The target is outer membrane porin F from Candidatus Venteria ishoeyi, possibly just one domain of it: MKLDELANVFTKYPENIITLEGHTDSDGSDAYNQKLSEQRAAAIERYLRHKNLNIARLTSVGYGESHPIASNATASGKAQNRRVEIKISVDPKRVPQTGVPQGTPYN

The starting nanobody, numbered sequentially along its chain: QVQLQESGGGLVQAGGSLRLSCAASGSTSFIQVMGWYRQAPGKEREFVATITLPGLTKYADSVKGRFTISRDNAKNTVYLQMNSLKPEDTAVYYCAVALSIRIGSDQRFDYWGQGTQVTVSS

All structures and outcomes here come from computer prediction, with nothing measured in a laboratory.

Q: What does L99Q do in the binder's CDR3?

A: The modelled interface deteriorates. Leucine and glutamine both only graze target Lys87, but the binder shifts: its Phe30, Leu53 and Leu56 each lose a contact, although its Ile101 gains one with target Ile86. The effect may be indirect, and the starting design remains the baseline.

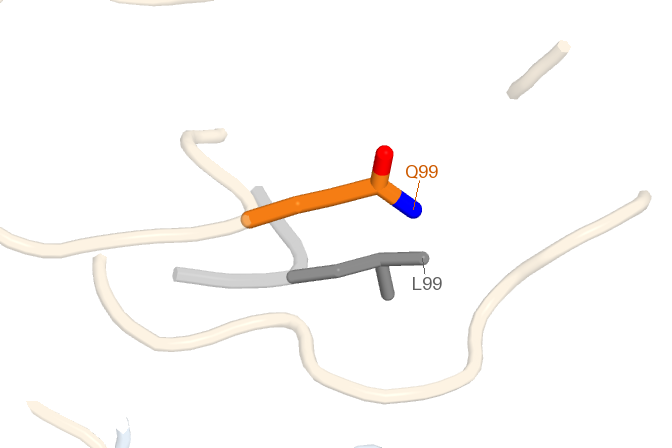
L99Q, with no target residue close enough to draw; close-ups show old side chains in gray, new ones in orange and target residues in blue. Throughout, dashed lines are the polar contacts of just the one model drawn; a bond that most other predictions lack is treated as absent in the text.

Q: How does F30W+S100Y+I103V fare?

A: It ranks lower than the baseline. Binder Trp30 adds a contact with target Val90, and Val103 keeps its hydrophobic neighbours, but Tyr100 lacks the serine's hydrogen bond to target Glu85. That loss may matter, though three simultaneous substitutions prevent assigning blame.

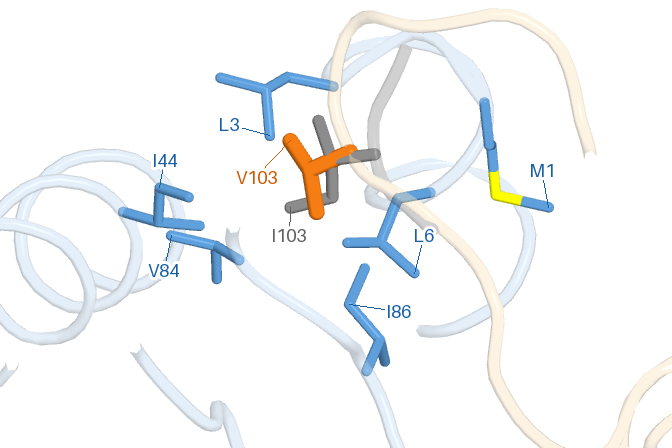
I103V among target Met1, Leu3, Leu6, Ile44, Val84 and Ile86.

Q: What about L99I?

A: The variant scores below the baseline. Isoleucine is as marginal a neighbour of target Lys87 as leucine, while binder Phe30 loses touch with target Ser89. Branching closer to the backbone might disturb the loop, but the contacts do not establish that.

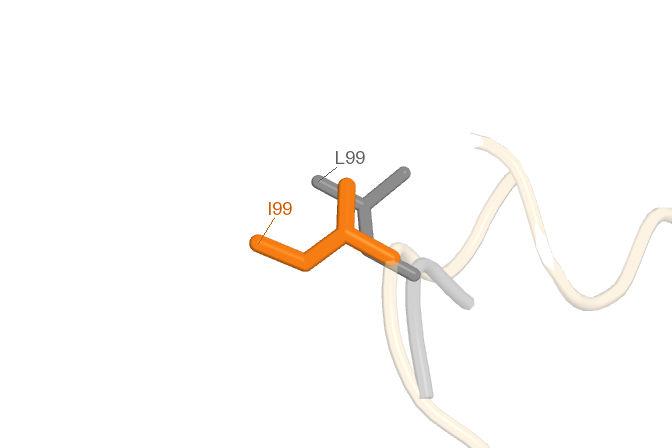
L99I, with no target residue within drawing distance.

Q: What follows from S100N+S105N+R108L, all in CDR3?

A: This is a poorer predicted binder. Its Asn100 preserves the hydrogen bond to target Glu85, and Asn105 stays peripheral. Leu108, however, cannot replace the arginine's hydrogen bond to target Gln80, a plausible cost that this variant does not isolate.

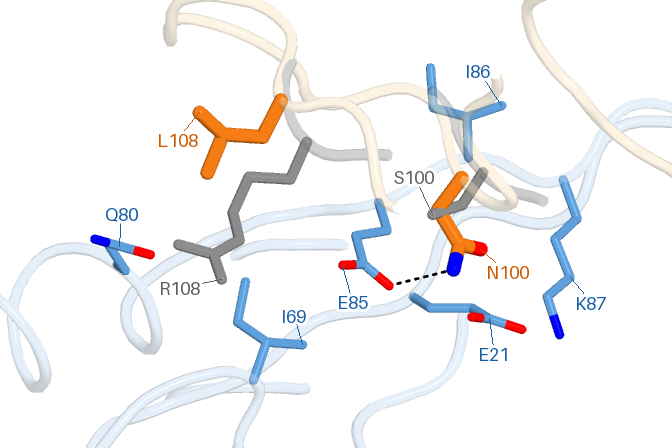
S100N and R108L near target Ile69, Gln80, Glu85 and Lys87.

Q: What happens with Q32N in CDR1?

A: The modelled interface improves, and this becomes the baseline. Like the glutamine, binder Asn32 rests against target Lys87 and Ile88 and hydrogen-bonds to the latter's backbone. The pose shifts, so the shorter amide may allow a better fit, but its contacts alone do not explain the gain.

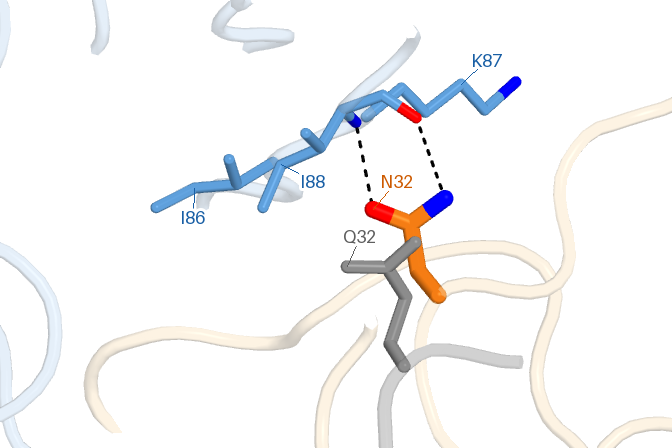
Q32N beside target Ile86, Lys87 and Ile88.

Q: Where does F30G+N32Q+P54T rank?

A: Far lower than the baseline. Binder Gly30 has no side chain to lay against target Ser89 and Val90. In CDR2, Thr54 keeps target Val9 and gains Tyr13, but gives up Phe10 and Ile88. Reduced hydrophobic contact probably compounds the reversal of Q32N.

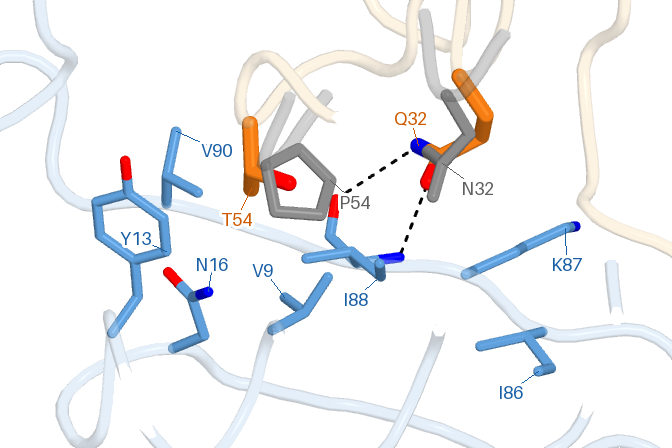
P54T and N32Q with target Val9, Tyr13, Lys87 and Ile88.

Q: And P54L+R102T+S105A?

A: It scores above the baseline, and all three substitutions carry forward. Binder Leu54 retains target Val9, Phe10 and Ile88 and adds Tyr13 and Val95, as suits a larger nonpolar side chain. Thr102 gives up the arginine's hydrogen bonds to target Met1 and Gln80, but forms one with Glu85 and removes a positive charge from beside target Arg83. Binder Ala105 and Asp106 now meet target Gln80. These gains apparently outweigh the losses, including binder Lys58's salt bridge to target Glu5, though no single substitution can be credited.

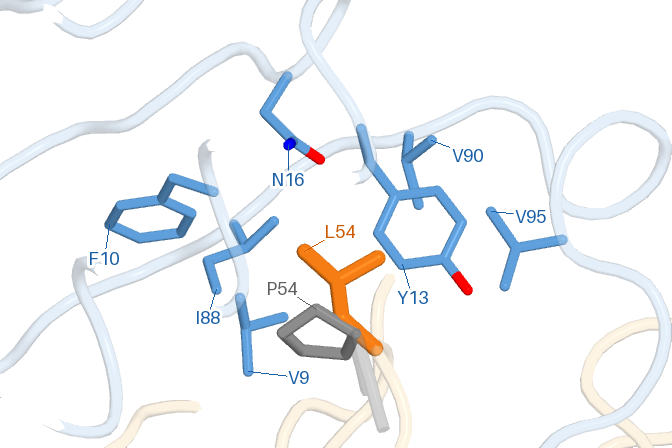
P54L among target Val9, Phe10, Tyr13, Ile88 and Val95.

Q: What is the effect of I101L in CDR3?

A: The variant ranks lower. Binder Leu101 keeps the backbone hydrogen bond with target Ile86 and the contact with Leu6, but loses Met1. Since the two side chains are isomers, shape seems to matter here as well as hydrophobicity.

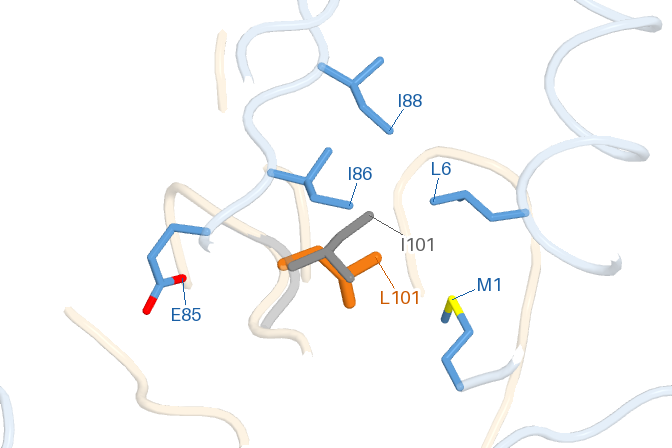
I101L with target Met1, Leu6, Ile86 and Ile88.

Q: How does T52S in CDR2 compare?

A: It makes a poorer predicted binder. The threonine only brushes target Met1 and Thr98, and the serine only Met1. Removing a methyl group shifts the pose, but such faint contacts offer little explanation.

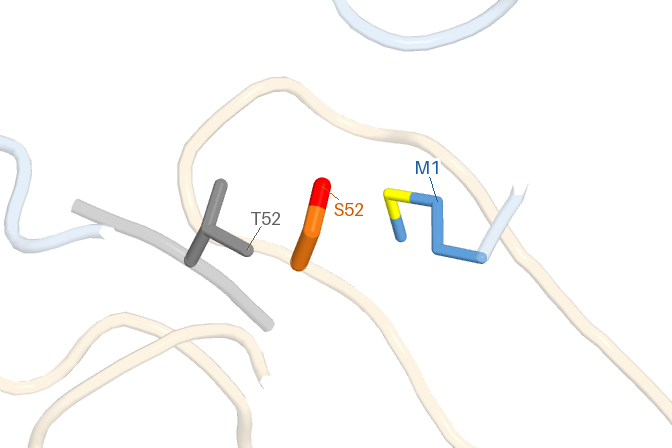
T52S near target Met1.

Q: What comes of I51V+S100H+I103A?

A: The modelled interface deteriorates sharply. Binder Val51 loses target Thr98, and His100 hydrogen-bonds to target Glu21 instead of Glu85. Ala103 keeps its backbone bond to target Val84 but no longer reaches Met1 or Ile86. Any of these changes could contribute.

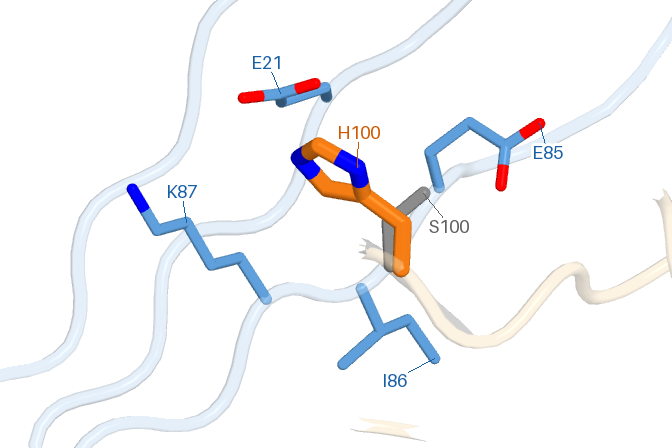
S100H with target Glu21, Glu85, Ile86 and Lys87.

Q: What does I103W do?

A: It scores about level with the baseline and is not kept. Binder Trp103 exchanges target Met1 and Ile86 for Leu3, Ile44 and Val84, preserving the backbone bond to Val84. This hydrophobic patch seems to have room for a large ring without rewarding it.

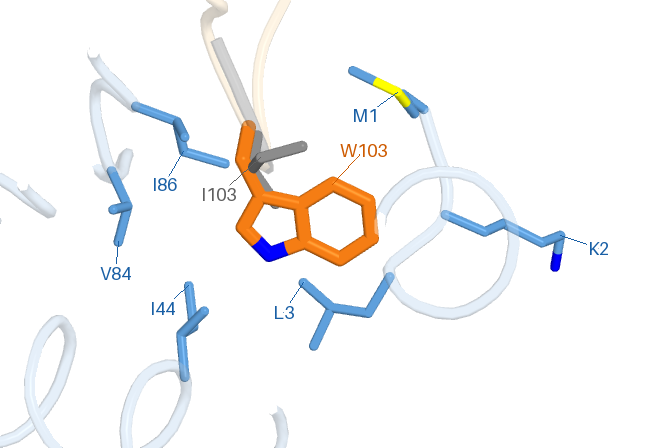
I103W among target Met1, Leu3, Ile44, Val84 and Ile86.

Q: And I101H?

A: This is a much poorer predicted binder. Its His101 still pairs with the backbone of target Ile86 and touches that residue, but loses Met1 and Leu6, while binder Ile103 also loses Met1. A polar ring appears to suit this nonpolar site far less than even leucine does.

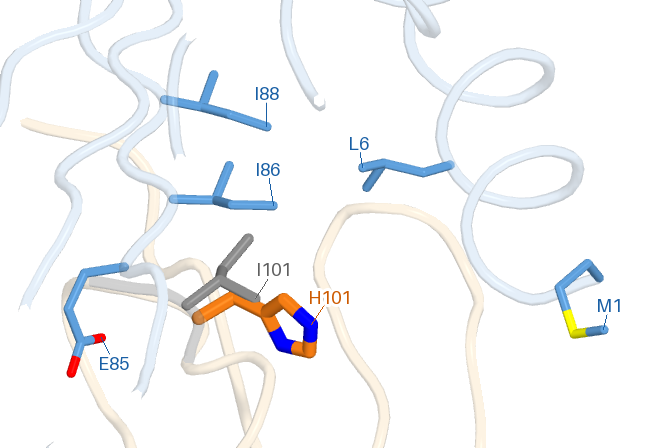
I101H with target Met1, Leu6, Ile86 and Ile88.

Q: How does S100E turn out?

A: It scores far below the baseline. The binder adopts a different pose, with Glu100 hydrogen-bonding to target Ser89 rather than Glu85, though still touching Lys87. Replacing a hydrogen-bond donor with a negative charge next to target Glu85 probably introduces repulsion.

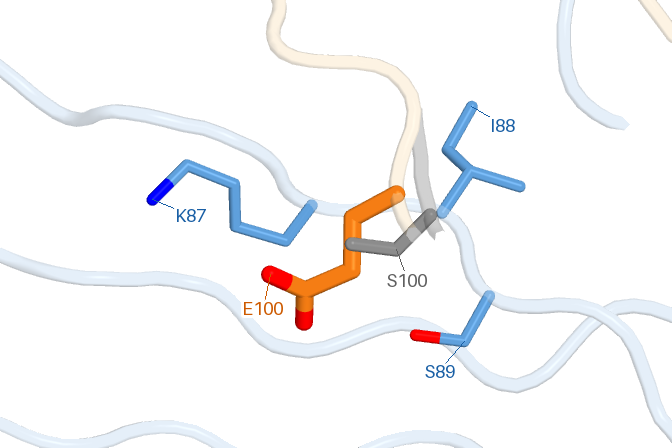
S100E with target Lys87, Ile88 and Ser89, the old binder laid onto the new pose.

Q: What happens with T52I?

A: The variant ranks higher and becomes the baseline. Binder Ile52 only skims target Met1 and Leu6, but as the pose shifts, binder Lys58 regains its salt bridge to target Glu5, and Ile101 reaches target Ile88. Given the result with serine, some added nonpolar bulk may help seat the neighbouring residues.

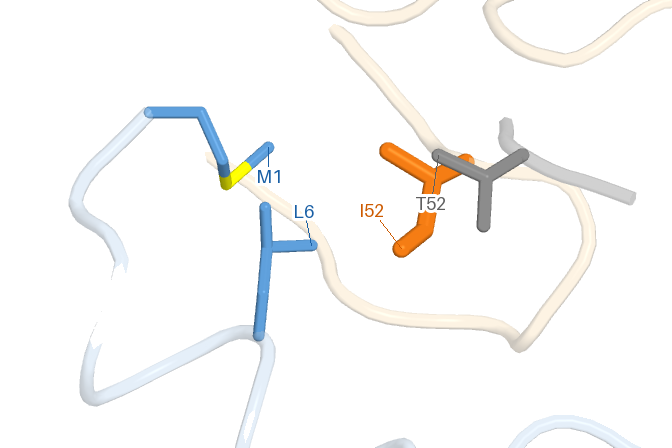
T52I near target Met1 and Leu6.

Q: What about L99S?

A: The modelled interface is essentially as good as before, and the baseline stays. Binder Ser99 remains at the fringe of target Lys87; binder Ile52 gains contact with target Met1, while Asn32 loses Lys87. Hydrophobicity at 99 thus looks dispensable on this baseline, leaving the earlier glutamine and isoleucine results unexplained.

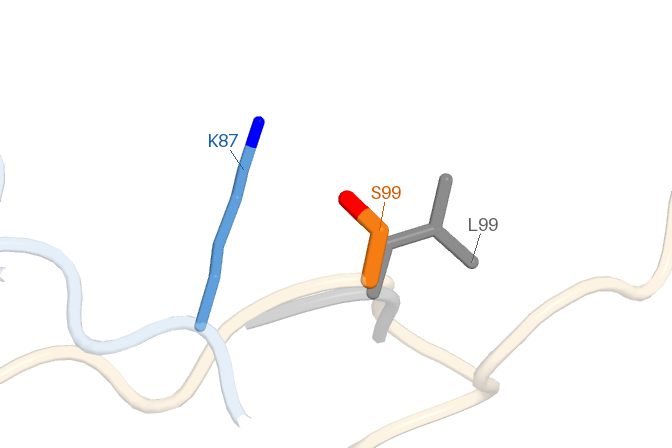
L99S near target Lys87.

Q: How does F30T+I52Y+S100R fare?

A: It ranks lower. Binder Arg100 forms salt bridges with target Glu21 and Glu85, but also sits near the like-charged Lys87. Tyr52 meets target Met1, while Thr30 gives up the phenylalanine's close contact with target Ser89 and Val90. Binder Thr102 also loses its hydrogen bond to target Glu85. New salt bridges evidently do not guarantee a net gain.

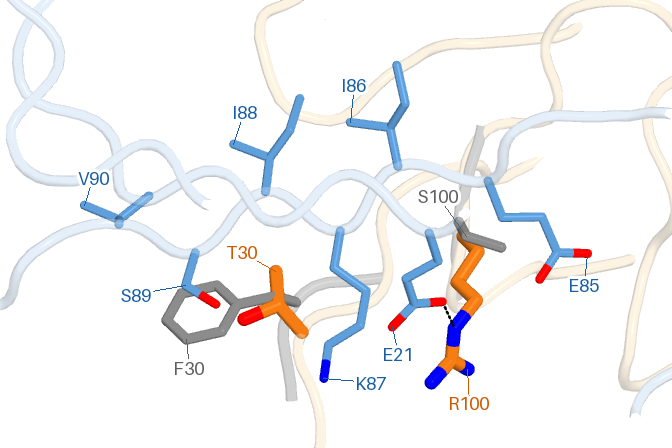
S100R and F30T with target Glu21, Glu85, Lys87, Ser89 and Val90.

The best design carries Q32N+T52I+P54L+R102T+S105A and ranks far higher than the start, with a confidently predicted interface: QVQLQESGGGLVQAGGSLRLSCAASGSTSFINVMGWYRQAPGKEREFVATIILLGLTKYADSVKGRFTISRDNAKNTVYLQMNSLKPEDTAVYYCAVALSITIGADQRFDYWGQGTQVTVSS

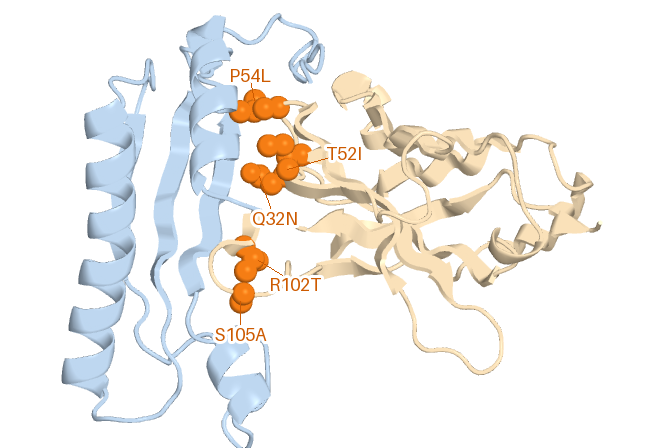
The final complex, target in pale blue and binder in pale orange, with side chains that differ from the start as orange spheres.

The predictions favor a binder whose CDR3 pairs with a target strand, through backbone bonds from Ile101 to target Ile86 and from Ile103 to target Val84. Their side chains cover the nonpolar patch around target Met1 and Leu6. Binder position 101 prefers isoleucine, whereas 103 also accepts tryptophan. Small hydroxyl side chains at 100 and 102 supply hydrogen bonds to target Glu85.

Around that core, the favored design places binder Leu54 against target Val9, Phe10, Tyr13 and Ile88, Asn32 at the backbone of target Ile88, and Phe30 over target Ser89 and Val90. Isoleucine suits binder position 52, and Lys58 pairs with target Glu5.

The predictions disfavor glutamate at binder position 100, histidine or leucine at 101, serine at 52, and glutamine or isoleucine at 99. Shrinking Phe30 or Ile103 and placing bulky residues at 100 also look risky, though that evidence comes from combined substitutions.